Replacements in an antibody Fv against an AMIN domain-containing protein

Target, the AMIN domain-containing protein from Desulfonema ishimotonii: MRLLFLILIALPAKAQDTATETAGPAPRYHLEMVAVKKVSGNEEKIYFMFDGPRPPRTFFTETGPLRVVSVFSDTRPGRDVAMLDEADGRLVQTVRVGRHDEDGPDVWVVLDLVPGLEYELEHIFMEGKIYLLIVKKR

Starting Fv, numbered sequentially along each chain: VH: QVQLKESGPGLVAPSQSLSITCTVSGFTFTVPSLNWVRQPPEKGLEWLGMILDGVPTLYNSALKSRLSITKDNSKSQVFLKMNSLQTDDTARYYCAMTEYLTLSEYWGQGTLVTVSA VL: NIMMTQSPSSLAVSAGEKVTMSCKSSQSLFSEFYQKNMLAWYQQKPGQSPKLLIYWASTRASGVPDRFTGSGSGTDFTLTINSVQTEDLAVYYCHQHFYLRTFGGGTKLEIK

Predicted complex (target, then binder):
Amino acid sequence: MRLLFLILIALPAKAQDTATETAGPAPRYHLEMVAVKKVSGNEEKIYFMFDGPRPPRTFFTETGPLRVVSVFSDTRPGRDVAMLDEADGRLVQTVRVGRHDEDGPDVWVVLDLVPGLEYELEHIFMEGKIYLLIVKKR
Amino acid sequence: QVQLKESGPGLVAPSQSLSITCTVSGFTFTVPSLNWVRQPPEKGLEWLGMILDGVPTLYNSALKSRLSITKDNSKSQVFLKMNSLQTDDTARYYCAMTEYLTLSEYWGQGTLVTVSA
Amino acid sequence: NIMMTQSPSSLAVSAGEKVTMSCKSSQSLFSEFYQKNMLAWYQQKPGQSPKLLIYWASTRASGVPDRFTGSGSGTDFTLTINSVQTEDLAVYYCHQHFYLRTFGGGTKLEIK
């Protein structure tokens, strides 16, 4: 199921079409870094560095598996950003980075959370280029 | 009662390297950054760079090629190294800490570094 | 880098007078994330380290007398001292942390 789910997620009509095969206009900005830091069994931190003027929009998905999505407008992944990070954390299982062109050349960063738990988010924007997302277990 | 104290060499010859240590005590911060700032005699403040856990160190772009900021959390110390010193690098060097959740700031007293033949 | 320009470079006033000094940035300092201008004012008295006076353009730091008022938005900012005291002798720096950090050149305040 996990391999089949990854194949299906890699092929969802919207996410796969925009994340892997898009040749749209060149975005102005770069997502330079995504890093996960494990703090405790109840808290994990995700650091993002980018050169765009606005922090991402971050939200929980409303349907399907529980995920957190951060959307970076007019942005492409930098060369050092992994498209898949199997973080294997107590809260964040994987981090996925994909392109989405439906509303413009965006990059989405998707956190796949450990199921069966309830989560809260905090976020801080620092120095105009560091976005810190704190994932907390309730 | 957060305290920051810089310790440096005082006098350095041109073309040599500068090393300064900032020792931090009395703090419990959630999201702190430590910044280095210098001030030449009778001149203004110049930000050099900052270190924050979880991200690569950030530097003043004009000085980046000569700077290195590192830390040792076990000693509560942050280090500034600057290579290829010239006489116009003569300045008082400060360390300063910002707590992003409370926006509190703390400054050391600074240490004077003179670059002279 | 964001450039910060302060004016005047120096001024002298008598105690009790009102003082106004200007800070301009090369680009807007307004953060949509915080809904604030990422502009601070620092006071540096002779022989001392800089001390934060104002943050977010207009919010006084703890313990700062209410004679110090910050105003402005976007690219244009002002520090006002409504009734200057002798202990206000200092250099005043504006400082942006919208993108990295940049100090202005300073305004030196002298008391006649």
């Amino acid at each position: 199921m996990r391999l089949l789910f990854l194949i299906l997620i890699a092929l969802p009509a919207k996410a796969q079409d925009t994340a892997t095969e898009t040749a749209g206009p060149a975005p102005r900005y770069h997502l330079e870094m995504v890093a996960v830091k494990k703090v405790s069994g109840n808290e994990e931190k995700i650091y993002f560095m980018f050169d765009g003027p606005r922090p991402p929009r971050t939200f929980f998905t409303e349907t399907g598996p529980l995920r957190v999505v951060s959307v970076f407008s007019d942005t492409r992944p930098g060369r050092d950003v992994a498209m898949l990070d199997e973080a294997d954390g107590r809260l964040v299982q994987t981090v996925r980075v994909g392109r989405h062109d439906e509303d413009g050349p965006d990059v989405w960063v998707v956190l796949d959370l450990v199921p069966g738990l309830e989560y809260e988010l905090e976020h801080i924007f620092m120095e105009g280029k560091i976005y810190l997302l704190i994932v907390k277990k309730r | 009662q957060v305290q920051l104290k810089e310790s440096g060499p005082g006098l350095v010859a041109p073309s040599q390297s500068l090393s300064i240590t900032c020792t931090v005590s009395g703090f419990t911060f959630t999201v702190p950054s430590l910044n280095w700032v210098r001030q030449p005699p009778e001149k203004g403040l110049e930000w050099l760079g900052m270190i924050l856990d979880g991200v690569p160190t950030l530097y003043n772009s004009a000085l980046k090629s000569r700077l290195s900021i590192t830390k040792d959390n076990s000693k509560s110390q942050v280090f500034l190294k600057m290579n290829s010193l010239q006489t116009d690098d003569t300045a008082r060097y400060y360390c300063a800490m910002t707590e992003y959740l409370t926006l509190s700031e703390y400054w050391g007293q600074g240490t004077l570094v003179t670059v002279s033949a | 880098n964001i450039m910060m320009t302060q004016s005047p470079s120096s001024l002298a006033v008598s105690a009790g007078e009102k003082v106004t000094m200007s800070c301009k940035s090369s680009q807007s300092l307004f953060s949509e994330f915080y809904q604030k201008n990422m502009l601070a004012w620092y006071q540096q008295k002779p022989g001392q380290s800089p001390k934060l006076l104002i943050y977010w353009a207009s919010t006084r730091a703890s313990g700062v007398p209410d004679r110090f008022t910050g105003s402005g938005s976007g690219t244009d900012f002002t520090l006002t001292i409504n009734s200057v005291q002798t202990e206000d002798l200092a250099v005043y720096y504006c400082h942006q942390h919208f993108y990295l950090r940049t100090f202005g050149g300073g305004t030196k305040l002298e008391i006649k």

All structures and outcomes were computed rather than measured, with each effect judged by comparing predicted interfaces.

1. The first trial, VH F29Y with VL Y99N, was predicted to stabilize the complex relative to the starting Fv. VH position 29, in CDR-H1, had no consistent contact with the target as either residue. In CDR-L3, VL Y99 had rested against target G128 and K129, whereas the smaller asparagine only grazed that loop. VL L100 gained contact with target K129, and VL F98 lost its backbone hydrogen bond to target G128. These contacts did not clearly explain the gain, and neither replacement could be credited alone. The pair became the template for the next trial.

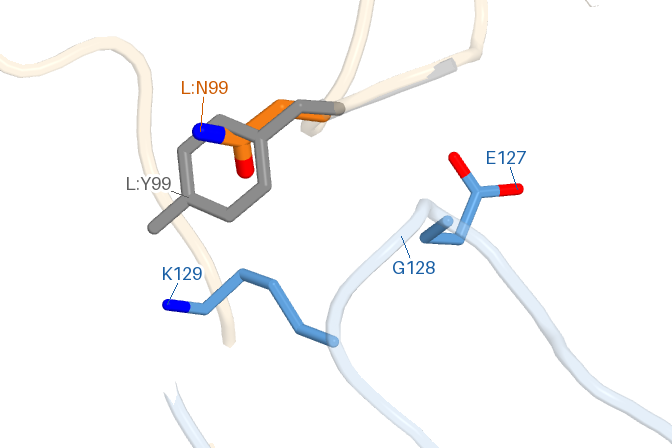
VL Y99N beside target E127, G128 and K129, with the old side chain in gray, the new one in orange and target residues in blue. Dashes in these pictures mark polar contacts in a single prediction; the description keeps to bonds found in a majority of the models.

2. VH Y100I was predicted to destabilize the complex strongly. The CDR-H3 tyrosine had lain against target M126 and E127 and hydrogen-bonded to the glutamate. Isoleucine touched target I124 and M126 but gave up E127, which suggested that nonpolar contact alone could not substitute for the reach and hydroxyl group of tyrosine. The template was unchanged.

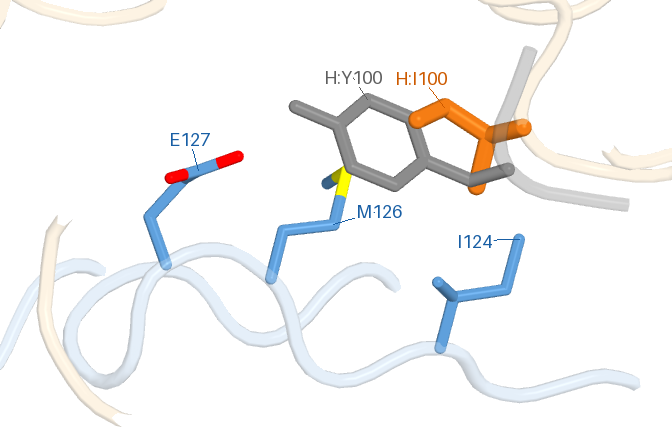
VH Y100I with target I124, M126 and E127.

3. Replacement VL F33W destabilized the predicted complex. In CDR-L1, phenylalanine had fitted against target P55, H123, I124, F125 and Y131. Tryptophan kept most of this patch and reached target P56, but lost I124. The larger ring probably sat less well along the target strand, and VL F33 was retained.

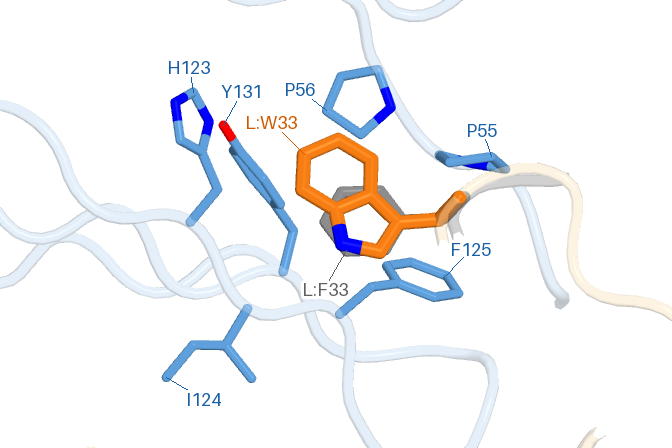
VL F33W among target P55, P56, H123, I124, F125 and Y131.

4. With VH G54P, the complex was predicted to be more stable. The CDR-H2 glycine had only brushed target M33, A35 and Y47, while proline settled against A35 and Y47. Added nonpolar surface on these strand residues, perhaps with a stiffer loop, apparently outweighed the loss of the VH D53 salt bridge to target K37 and of the VH V55 contacts with target M33 and M49. The replacement entered the template.

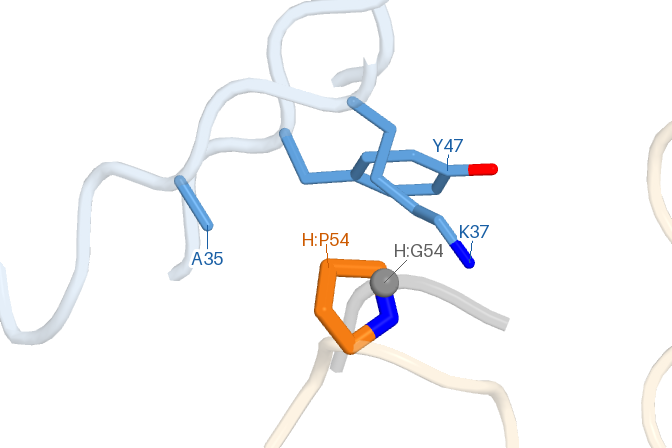
VH G54P next to target A35, K37 and Y47.

5. VH V31L/P56G with VL F98Y produced a large predicted destabilization and was not kept. In CDR-H1, VH L31 still met target L132 but exchanged M126 for Y47. In CDR-H2, VH G56 lost the contacts that proline had made with target M33 and M49. VL Y98 reached target P53, where phenylalanine had only skimmed E127 and G128. Uncovering the methionines was a plausible cost, although the replacements were not tested separately.

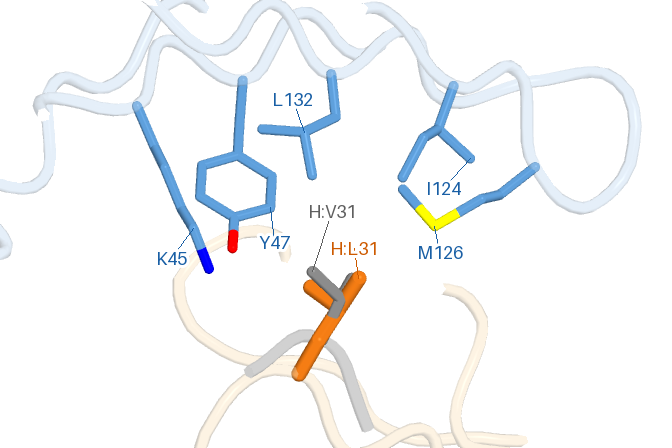
VH V31L with target K45, Y47, I124, M126 and L132.

6. VL L100G was predicted to destabilize the complex. The backbone hydrogen bond from this CDR-L3 position to target E127 survived, and VL F98 regained its bond to target G128, but the leucine's contact with target K129 disappeared. Losing that contact, or loosening the loop with glycine, may have caused the decline. Leucine stayed in the template.

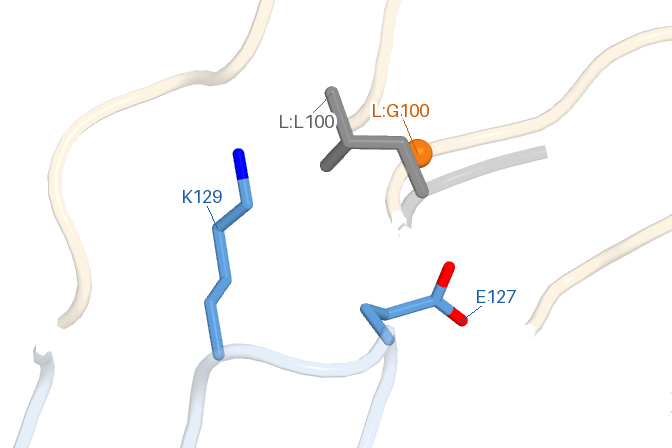
VL L100G beside target E127 and K129.

7. The pair VH T30L/V55S sharply destabilized the modelled complex and was dropped. VH position 30 kept its hydrogen bond to target K45, which was made through the backbone. VH V55 had leaned on target Y47 and I130, whereas serine found no lasting partner. VH L52 picked up those target residues, but VH P54 lost target A35 and VH Y100 lay less closely against target E127. A small polar side chain seemed poorly suited to this hydrophobic patch, though a cost from VH T30L could not be excluded.

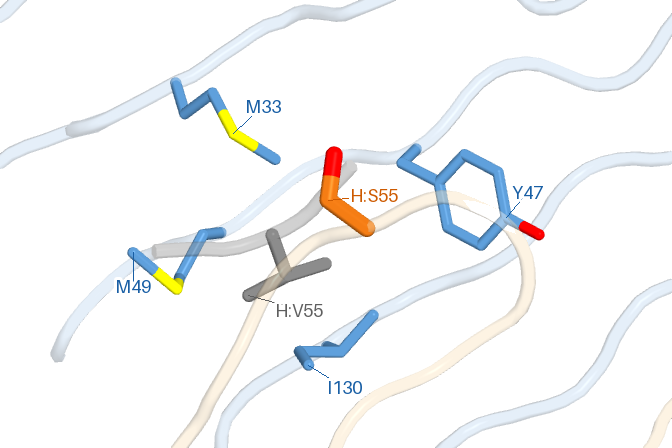
VH V55S with target M33, Y47, M49 and I130.

8. For VL R101K, the prediction was a much less stable complex. Both residues at this CDR-L3 position touched target E127 and formed a salt bridge with it, but with lysine present, VH Y100 lost its close packing against that glutamate. Positive charge was apparently not enough, and the broad, flat guanidinium group may have held target E127 in a position that also suited the tyrosine. The template kept arginine.

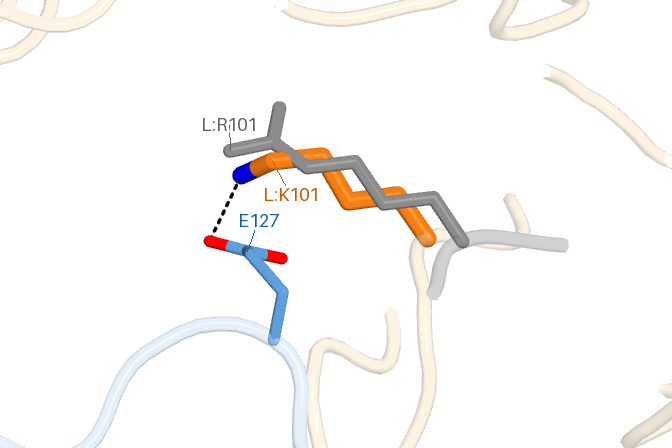
VL R101K and target E127.

9. Combining VH M50L/Y100N with VL Y34S was predicted to destabilize the complex. VH L50 touched target E127 as methionine had, while VH N100 kept target M126 but lost E127. In CDR-L1, VL Y34 had lain against target F125 and hydrogen-bonded to its backbone, and serine scarcely reached it. The backbone bond from VL L100 to target E127 also went. Shortening the tyrosines probably weakened the hold on this strand and loop, but their shares were unresolved. None of the replacements was kept.

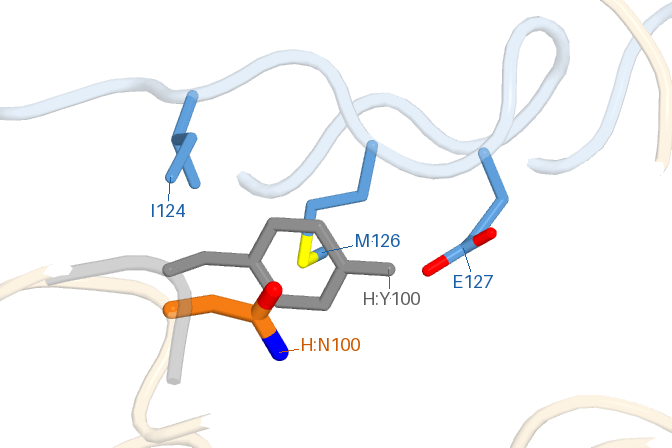
VH Y100N near target I124, M126 and E127.

10. VH L58E markedly destabilized the computed complex. The CDR-H2 leucine had rested on target K129, while glutamate made only glancing contact and no salt bridge, despite its complementary charge. VL R101 also lost packing against target E127, and the return of the VH D53 salt bridge to target K37 did not compensate. The site appeared to favor nonpolar contact, perhaps with the lysine's aliphatic stem, and the template stood.

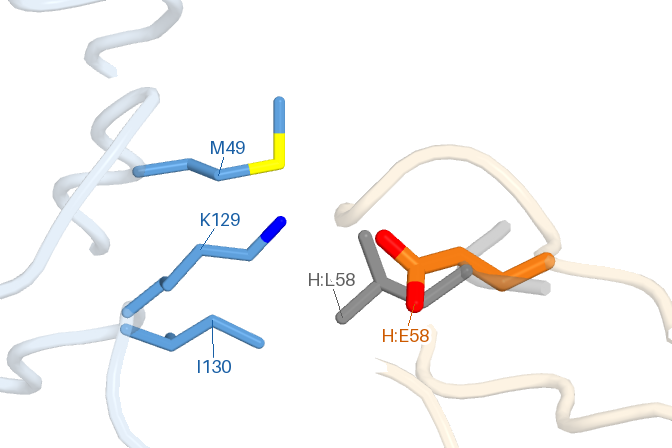
VH L58E with target M49, K129 and I130.

11. VH P54I/T57P with VL H97N was predicted to stabilize the complex. VH I54 kept the contacts with target A35 and Y47 and extended to K37. VH position 57 had no persistent target contact before or after, so any effect of proline was presumably on loop shape. VL N97 formed a hydrogen bond to target E127, which histidine had only brushed. In addition, VH V31 gained target I124, and VH L52 gained target Y47 and I130. Fuller hydrophobic coverage and the new bond could both have helped, and the replacements joined the template together.

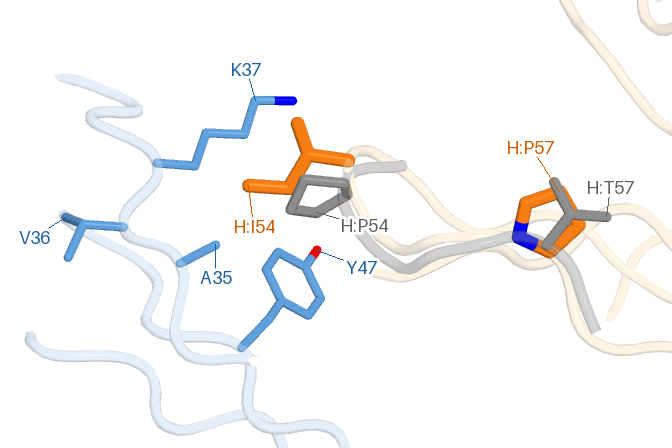
VH P54I/T57P with target A35, V36, K37 and Y47.

12. VL N99H left the predicted stability essentially unchanged. Histidine, like asparagine, stayed at the fringe of target E127, G128 and K129, consistent with a tolerant position. The VL N97 hydrogen bond to target E127 was lost without evident cost, as were the contacts of VH L52 with target I130 and of VL L100 with target K129. The replacement was not adopted.

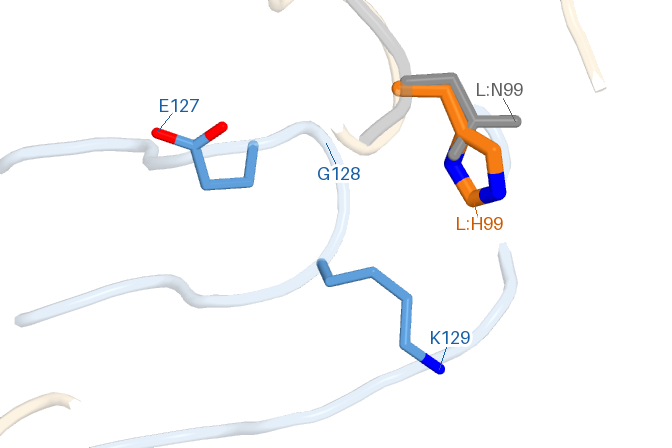
VL N99H beside target E127, G128 and K129.

13. VH L52N with VL Y34K/N97I was predicted to destabilize the complex severely. VH N52 kept target M126 but lost Y47 and I130. VL K34 lost both the ring contact and the hydrogen bond with target F125, and neighboring VL F33 lost target I124. The VL I97 side chain could not hydrogen-bond to target E127. Every replacement removed an interaction, so the decline could not be assigned to any one of them. The template remained as it was.

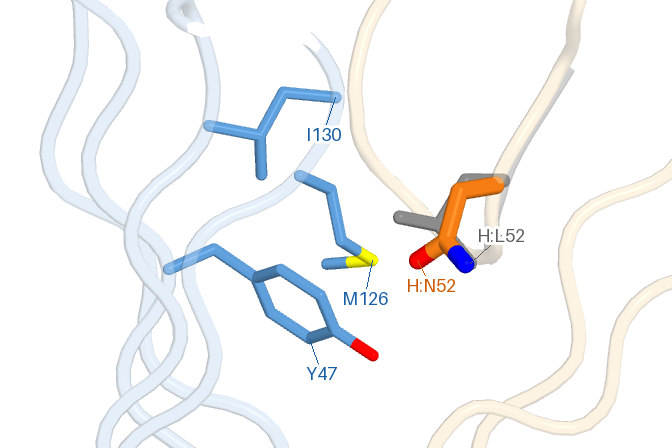
VH L52N among target Y47, M126 and I130.

14. Replacement VH L52V was predicted to be about neutral. The shorter CDR-H2 side chain lost target Y47 but still covered M126 and I130, suggesting that a smaller hydrophobic residue sufficed. VH V31 lost target M126, and the VL N97 hydrogen bond to target E127 again vanished with little effect, which argued against that bond being essential. Leucine was retained.

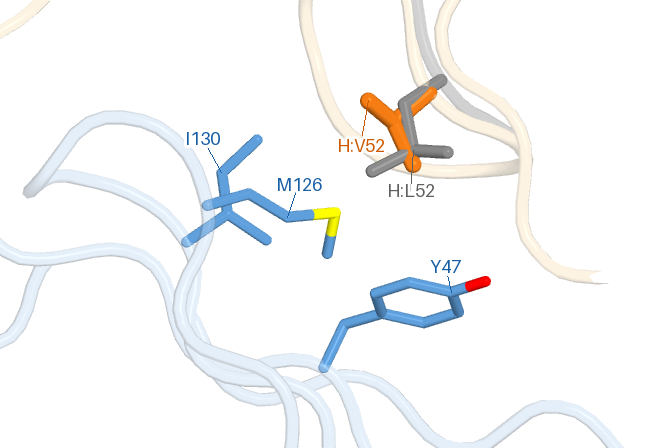
VH L52V among target Y47, M126 and I130.

15. Together, VH Y100I/L101H and VL L100G destabilized the predicted complex and were set aside. As in trials 2 and 6, VH I100 lost target E127 and VL G100 lost target K129. VH V31 also lost target I124, M126 and L132. VH H101 kept the leucine's contact with target I124 and added a hydrogen bond to E122, while VL N99 gained one to target K129. These bonds may have made the penalty milder than for VH Y100I alone, but the template had also changed since that trial.

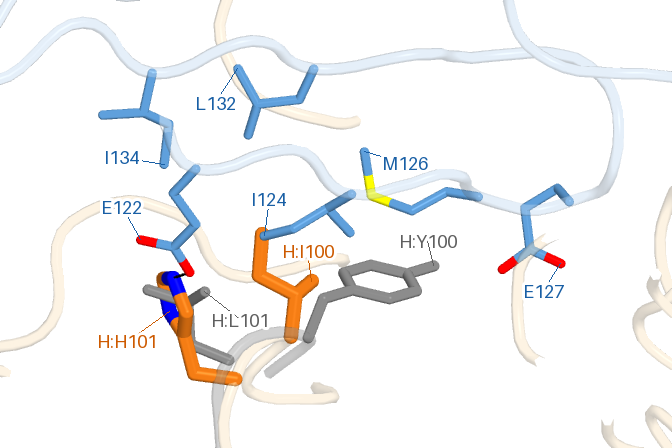
VH Y100I/L101H with target E122, I124, M126, E127, L132 and I134.

16. VL N99D was predicted neither to stabilize nor to destabilize the complex appreciably. Aspartate formed a salt bridge with target K129, which asparagine had merely grazed. VL F98 gained target P53, and VH I54 lost target A35. A charge pair at the edge of an interface often does little more than repay the cost of displacing water, which may have applied here. The template kept VL N99.

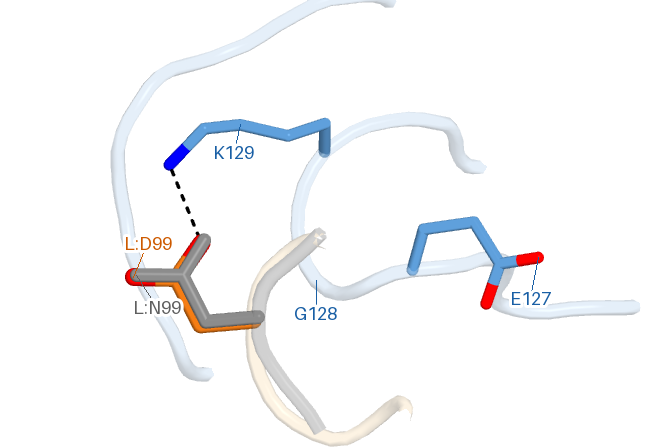
VL N99D beside target E127, G128 and K129.

17. With VH P56Y and VL E32S, the complex was predicted to be less stable. Tyrosine met target M33 and M49 just as proline had, and VL S32 lost the glutamate's faint contact with target R54. The neighboring CDR-H2 contacts shifted: VH D53 lost packing against target Y47 but gained a salt bridge to K45, VH I54 exchanged target A35 for M49, and VH V55 lost target M33. Proline may have supported a better-fitting loop, though the VL replacement could also have contributed. Neither was kept.

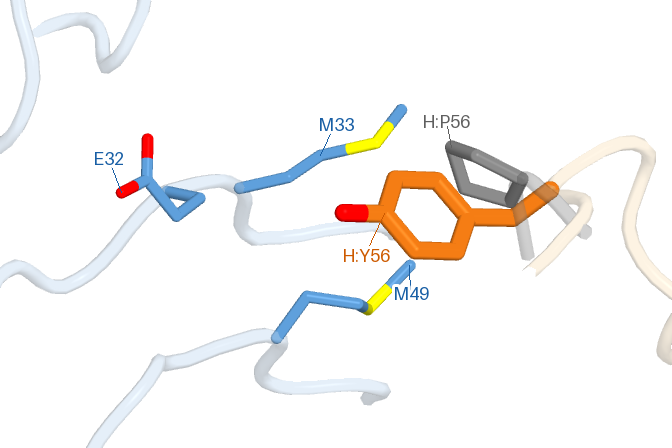
VH P56Y near target E32, M33 and M49.

The best design was the template from trial 11, carrying VH F29Y/G54I/T57P and VL H97N/Y99N. It was predicted to form a far more stable complex than the starting Fv, and its interface was modelled with confidence.

Final Fv: VH: QVQLKESGPGLVAPSQSLSITCTVSGFTYTVPSLNWVRQPPEKGLEWLGMILDIVPPLYNSALKSRLSITKDNSKSQVFLKMNSLQTDDTARYYCAMTEYLTLSEYWGQGTLVTVSA VL: NIMMTQSPSSLAVSAGEKVTMSCKSSQSLFSEFYQKNMLAWYQQKPGQSPKLLIYWASTRASGVPDRFTGSGSGTDFTLTINSVQTEDLAVYYCHQNFNLRTFGGGTKLEIK

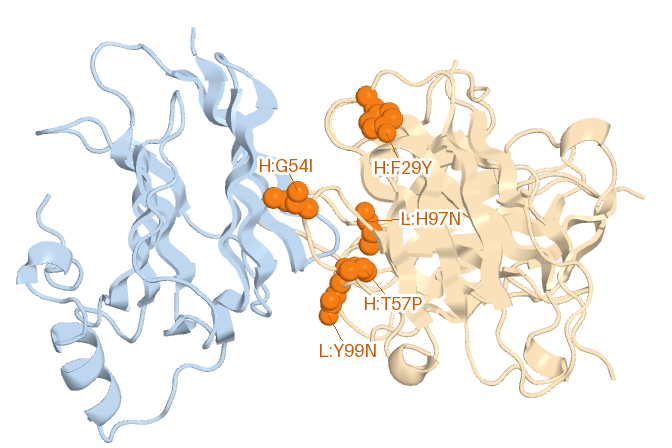
The whole final complex, with the target in pale blue, the binder in pale orange and side chains that differ from the start as orange spheres.

The predictions favored a binder that surrounds target E127 with specific partners: tyrosine at VH 100, arginine at VL 101 and the backbone of VL L100. Beside it, target K129 was well served by leucines at VH 58 and VL 100. Around target F125, the favored design used phenylalanine at VL 33 and a tyrosine at VL 34 that hydrogen-bonded to the target backbone.

Across the strand surface formed by target M33, A35, Y47, M49, I124, M126, I130 and L132, the predictions favored nonpolar side chains: VH V31, leucine or valine at VH 52, VH V55, VH P56 and VH L101. At VH 54, proline was preferred to glycine, and isoleucine was part of a further gain.

The single replacements to avoid were isoleucine at VH 100, glutamate at VH 58, lysine at VL 101 and, less severely, tryptophan at VL 33 and glycine at VL 100. Combinations that put polar residues at VH 52 or 55, or removed VH P56 or VL Y34, were also disfavored. VL 99 accepted asparagine, histidine or aspartate, and a salt bridge there brought no predicted advantage.